Engineer: The target is a SirA-like protein from Euryarchaeota: MNDFTELTCTNLMIKLKILLKKLAPGETLSFFATREQVDNTCAPFSSNGYQVVWDQEAENRYLVRIGK

The starting nanobody, numbered sequentially along its chain, is: EVQLVESGGGLVQPGRSLTLSCAASGFTLSYKPFGWYRQAPGKQRELVAAIPDGGTDYADSVKGRFTISRDNAKNSIYLQMNSLRPEDTALYYCAKLMRTSVNGELTLEVDYWGQGTQVTVSS

Analyst: Every structure and binding outcome here is a computed prediction, not a measurement.

Engineer: Binder S101 lies against target W54 and hydrogen-bonds to target S46 and, backbone to backbone, V52. Would S101I bind less well than the starting sequence?

Analyst: Yes, it is predicted to bind less well, so serine stays. No reliable binding mode emerges. Isoleucine lacks the hydroxyl, and its branching close to the backbone may disturb the pairing with the target strand.

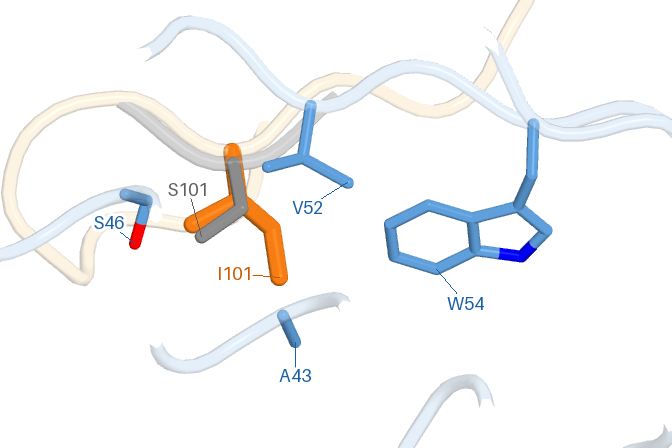
Binder S101I is shown with the old side chain gray, the new one orange, and target A43, S46, V52 and W54 blue. Only one of the repeated predictions is pictured each time, with dashes for its possible hydrogen bonds; some don't hold up in repeat predictions, and the text doesn't count them.

Engineer: Binder R99 pairs backbones with target W54 and rests against it, while binder T100 contacts target Q51 and V53. Is binding enhanced by R99Y and T100Y with S101D?

Analyst: No, predicted binding is greatly diminished, and the parent sequence stands. The mutant cannot be placed with confidence. Changing three consecutive residues may disrupt the backbone pairing of CDR3, though no single substitution can be blamed.

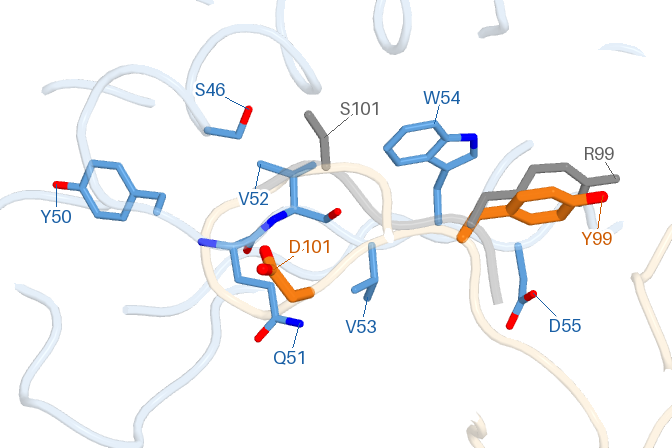
Binder S101D and R99Y are overlaid on the parent's pose, near target S46, V52 and W54.

Engineer: Binder Y31 lies across target Q56, E57 and A58, and the backbone of binder G104 hydrogen-bonds to target S46. How does Y31N with G104I compare with the parent sequence in affinity?

Analyst: It falls far short in the prediction and is dropped. Its contacts are uncertain. Asparagine gives up a broad aromatic surface, and isoleucine may resist a turn that glycine allows; either could matter.

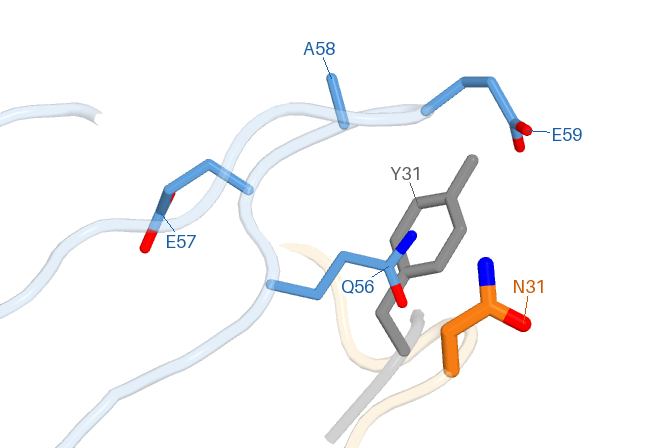
Binder Y31N appears beside target Q56, E57, A58 and E59.

Engineer: Binder residues 99 to 101 run along target Q51 to W54. How do R99W, T100F and S101L affect the thermodynamic favourability of binding?

Analyst: Computed favourability goes down sharply, so none is kept. The model finds no convincing arrangement for the complex. Three bulky hydrophobic side chains together may keep the backbones from approaching closely.

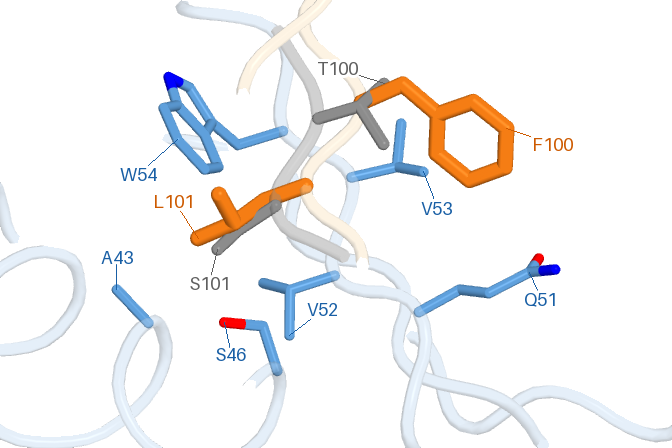
Binder S101L and T100F are drawn with target S46, Q51, V53 and W54.

Engineer: Binder K32 touches target D55, hydrogen-bonds to the Q56 backbone and forms a salt bridge with E57. Would K32H bind less well when combined with S101F, which replaces the serine beside target S46?

Analyst: Yes, it is expected to bind far less well, and the parent sequence remains. There is no dependable structure to interpret. A rigid ring may fit poorly at 101, but this mutant alone cannot separate the substitutions.

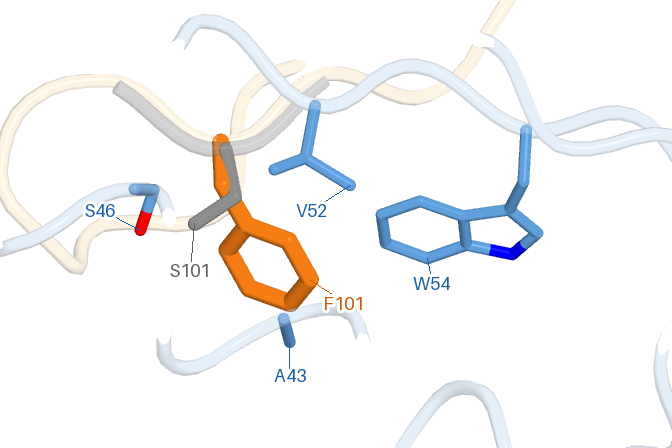
Binder S101F is shown among target A43, S46, V52 and W54.

Engineer: Is binding enhanced if K32H is paired instead with E105Q, at a binder position that only grazes target S46?

Analyst: No, predicted binding is essentially unaltered, and neither is adopted. Binder H32 trades the lysine's contacts for a hydrogen bond to target D55, which may compensate, while binder Q105 stays peripheral. This points toward S101F as the main problem in the previous mutant.

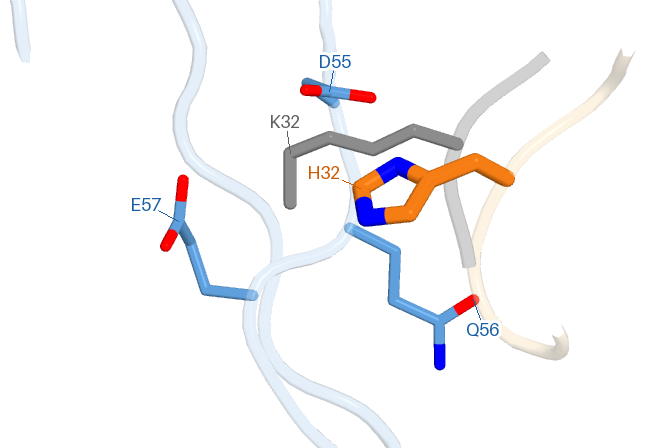
Binder K32H appears with target D55, Q56 and E57.

Engineer: Binder Y31 covers target Q56 to A58, and binder M98 rests on target V53. How does the affinity of Y31F with M98F compare?

Analyst: Its modelled affinity falls far short of the parent sequence, which is retained. No trustworthy pose shows why. The tyrosine hydroxyl may matter, or a ring at 98 may not fit where flexible methionine does.

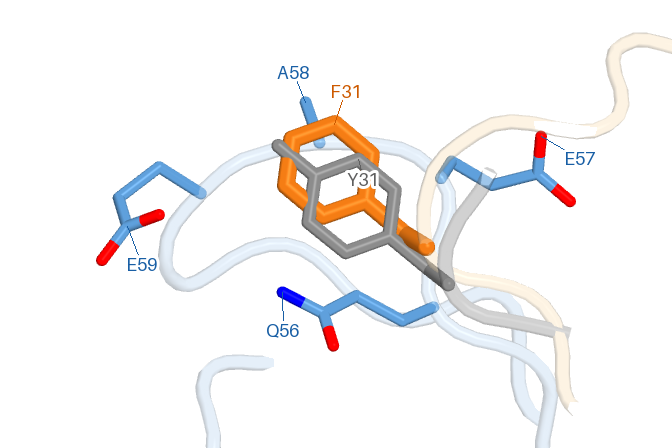
Binder Y31F is drawn beside target Q56 to E59.

Engineer: What do R99H and T100A do to the favourability of binding? The arginine lies against target W54, and the threonine against target Q51 and V53.

Analyst: Predicted favourability goes up, and this becomes the parent sequence. Binder H99 keeps the backbone bond and packing with target W54. Binder A100 only brushes the strand, and binder V102 loses its packing against target Q51. The contacts do not explain the gain, though smaller side chains might let the loop settle more easily.

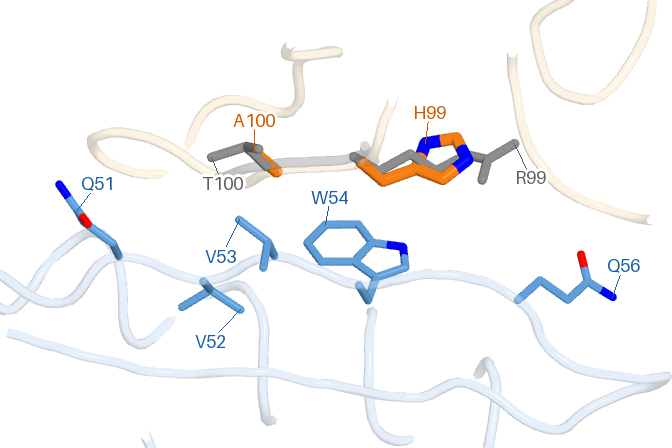
Binder R99H and T100A are shown along target Q51 to W54.

Engineer: Binder M98 contacts target V53, whereas binder E109 has no consistent partner. Would M98L with E109L bind less well?

Analyst: No, it is predicted to bind better, and both carry forward. Binder L98 meets target D55 as well as V53, and binder L109 lightly touches target Q51 and V53. The leucines may give that valine a better nonpolar cover, although their contributions are not separated.

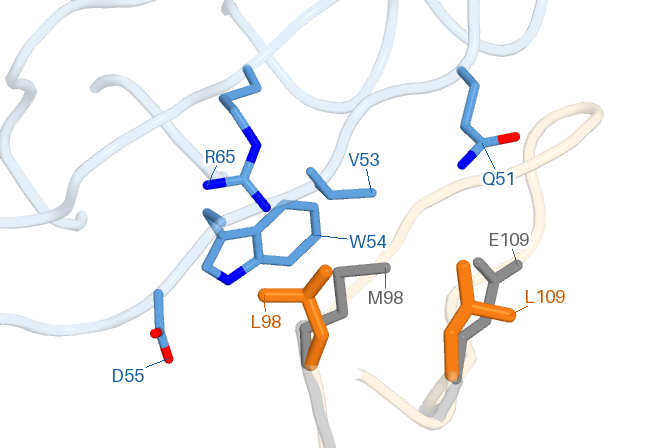
Binder M98L and E109L appear near target Q51, V53 and D55.

Engineer: Binder Y31 now contacts target Q56 and A58, and binder L98 target V53 and D55. Binder S101 has added packing and a hydrogen bond with target A43. Do Y31H, L98M and S101N enhance binding?

Analyst: No, computed binding is greatly diminished, and all are discarded. Binder H31 loses target A58, and binder M98 loses target D55. Binder N101 still bonds to target S46 and V52 but no longer to A43, while binder N103 loses its backbone bond to target S46. These losses probably add up.

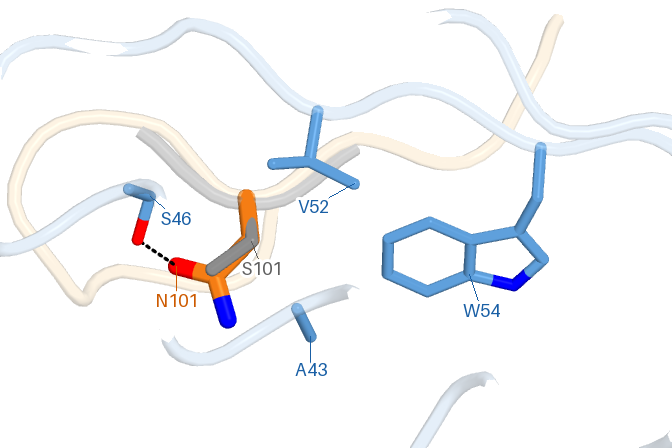
Binder S101N is drawn with target A43, S46, V52 and W54.

Engineer: Binder L109 skims target Q51 and V53. How does L109Y compare with the parent sequence in affinity?

Analyst: It falls short in predicted affinity, so leucine stays. The tyrosine keeps only a faint contact with target Q51. A compact aliphatic group may suit the edge of target V53 better, though such light contacts are thin evidence.

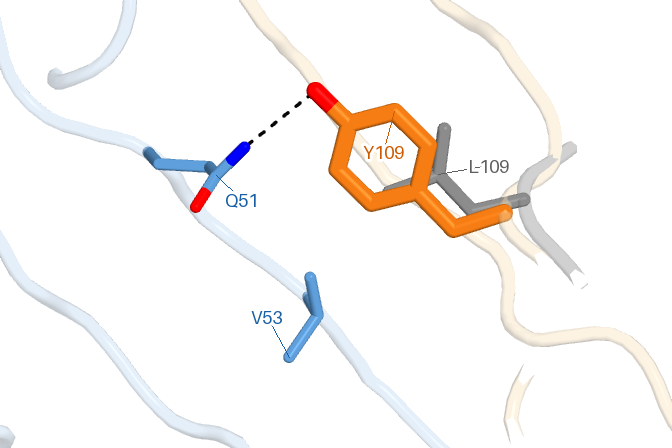
Binder L109Y is shown beside target Q51 and V53.

Engineer: Binder Y31 rests on target Q56 and A58, and binder L97 just reaches target D55. How do Y31L and L97D affect the favourability of binding?

Analyst: It goes down in the model, and neither is kept. Binder L31 retains only target Q56, and binder D97 makes no lasting contact. Losing the ring may cost packing, and an aspartate may be unwelcome near the acidic target D55.

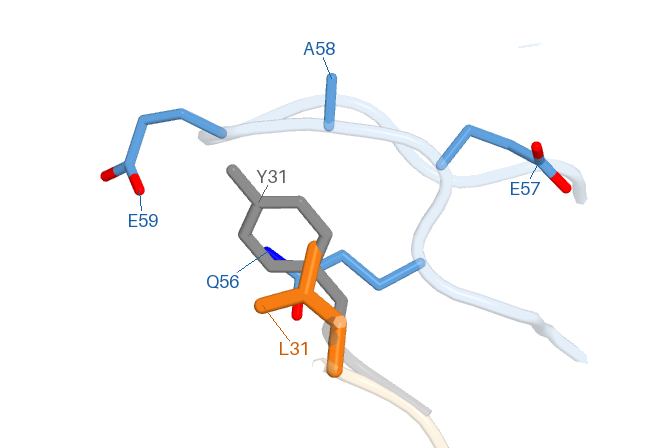
Binder Y31L appears alongside target Q56 to E59.

Engineer: Binder L29, in CDR1, has no persistent contact with the target. Would L29I bind less well?

Analyst: No, it is expected to bind better, and it joins the parent sequence. Isoleucine makes no persistent contact either, so the interface offers no direct explanation. It may help position the loop carrying binder Y31 and K32.

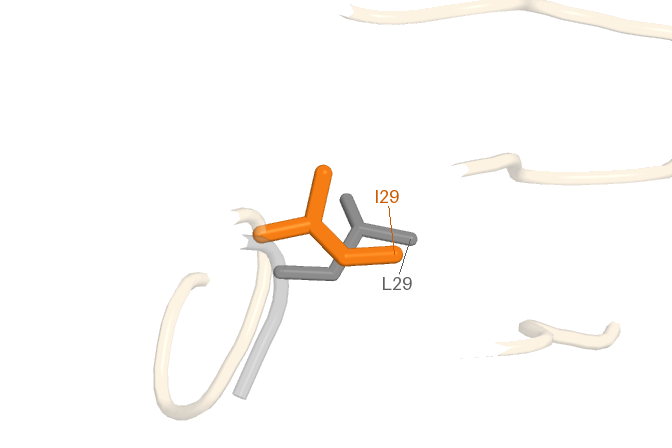
Binder L29I is shown with no target residue near enough to draw.

Engineer: Binder S30 grazes target Q56, binder P33 has no stable contact, and binder L106 leans on target W54. Is binding enhanced by S30E, P33L and L106Y?

Analyst: Yes, predicted binding is enhanced, and all three carry forward. Binder Y106 still lies against target W54, while binder E30 and L33 have no regular partners. Binder S101 loses its hydrogen bond to target A43. Aromatic packing on the tryptophan or a reshaped CDR1 could account for the gain.

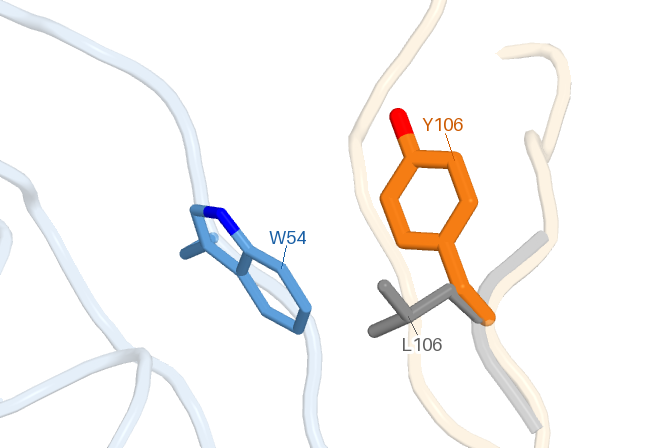
Binder L106Y is drawn with target W54.

Engineer: Binder D53 forms a salt bridge with target R35, binder S101 hydrogen-bonds to target S46, and binder V102 brushes target S46 and Q51. How does the mutant with D53R, S101M and V102Y compare in affinity?

Analyst: Its predicted affinity closely matches the parent sequence, which stays. Binder R53 faces a like charge in target R35. Binder M101 loses the bond to target S46, but lies against A43, S46 and W54 and keeps the V52 backbone pairing. Binder Y102 adds packing with target Y50 and Q51, perhaps offsetting the losses. Position 101 can apparently accept a larger, flexible side chain in this setting.

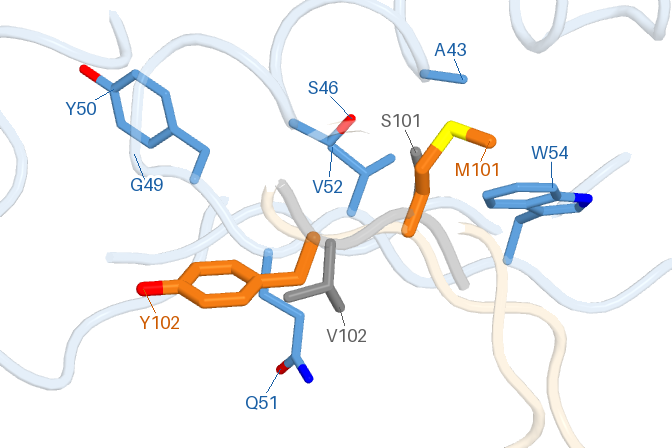
Binder S101M and V102Y appear with target A43, S46, Y50, Q51 and W54.

Engineer: How is favourability affected by D53R alone, replacing the binder's salt-bridge partner for target R35?

Analyst: It is about the same in the prediction, so aspartate remains. The arginine again sits near target R35, suggesting that this bridge contributes little, perhaps because water screens the charges.

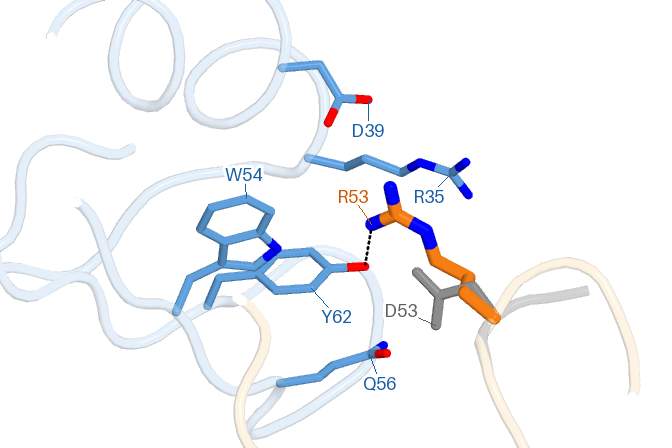
Binder D53R is shown near target R35, D39 and W54.

Engineer: Binder K96 forms a salt bridge with target D55, and binder N103 shares a backbone hydrogen bond with target S46. Would K96R with N103T bind less well?

Analyst: Yes, modelled binding is weaker, and both are dropped. Binder T103 keeps the backbone bond, but binder R96 loses the bridge. Binder Y106 gains contacts with target D39 and A43, and binder D111 no longer sits near the like charge of target D55, yet these do not compensate. The lost bridge is the likelier cause, suggesting that shape matters alongside charge.

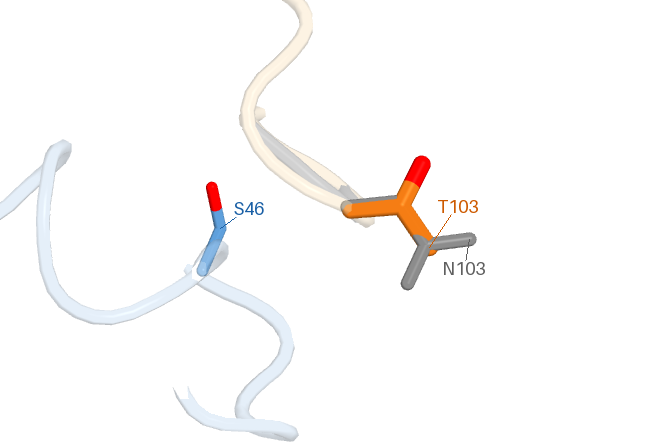
Binder N103T is drawn beside target S46.

Engineer: Binder K32 now bridges to target D55 and E57 and bonds to the Q56 backbone, while binder H99 pairs with target W54. Do K32M and H99Q enhance binding?

Analyst: No, predicted binding is diminished, and the parent sequence stands. Binder Q99 preserves the contacts with target W54, but binder M32 merely grazes target Q56. Losing the lysine's polar interactions probably outweighs new hydrogen bonds from binder S101 and Y106 to target A43 and D39, respectively.

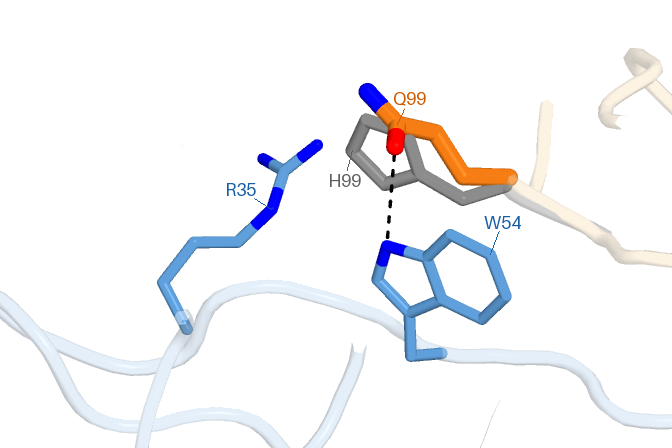
Binder H99Q appears with target R35 and W54.

Engineer: Which design is best overall?

Analyst: The one carrying L29I, S30E, P33L, M98L, R99H, T100A, L106Y and E109L. It is predicted to bind far better than the start, with a confidently modelled interface: EVQLVESGGGLVQPGRSLTLSCAASGFTIEYKLFGWYRQAPGKQRELVAAIPDGGTDYADSVKGRFTISRDNAKNSIYLQMNSLRPEDTALYYCAKLLHASVNGEYTLLVDYWGQGTQVTVSS

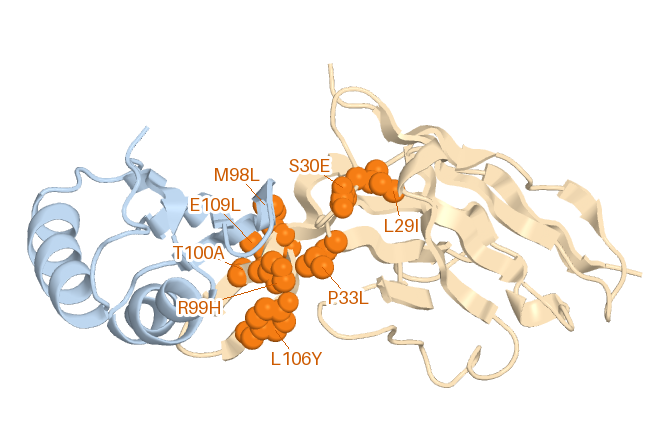
The final complex shows the target in pale blue, the binder in pale orange, and side chains changed from the start as orange spheres.

Engineer: What does this target want from a binder?

Analyst: The predictions favour a CDR3 whose backbone pairs with target V52 and W54 through binder positions 101 and 99, and reaches target S46 through 103 and 104. On the binder, they favour histidine with alanine at 99 and 100, serine at 101, leucines at 98 and 109 near target V53, and tyrosine at 106 against target W54, though most of these preferences come from combined substitutions.

Along target D55 to A58, they favour binder Y31 for packing and lysines at 32 and 96 for the acidic side chains, with histidine apparently tolerated at 32. Binder I29 seems to help indirectly, while the charge at binder 53 matters little.

They argue against isoleucine at binder 101, tyrosine at 109 and clusters of bulky residues across 99 to 101. Less certainly, they also discourage replacing binder Y31 or G104, or giving up polar contacts with target D55.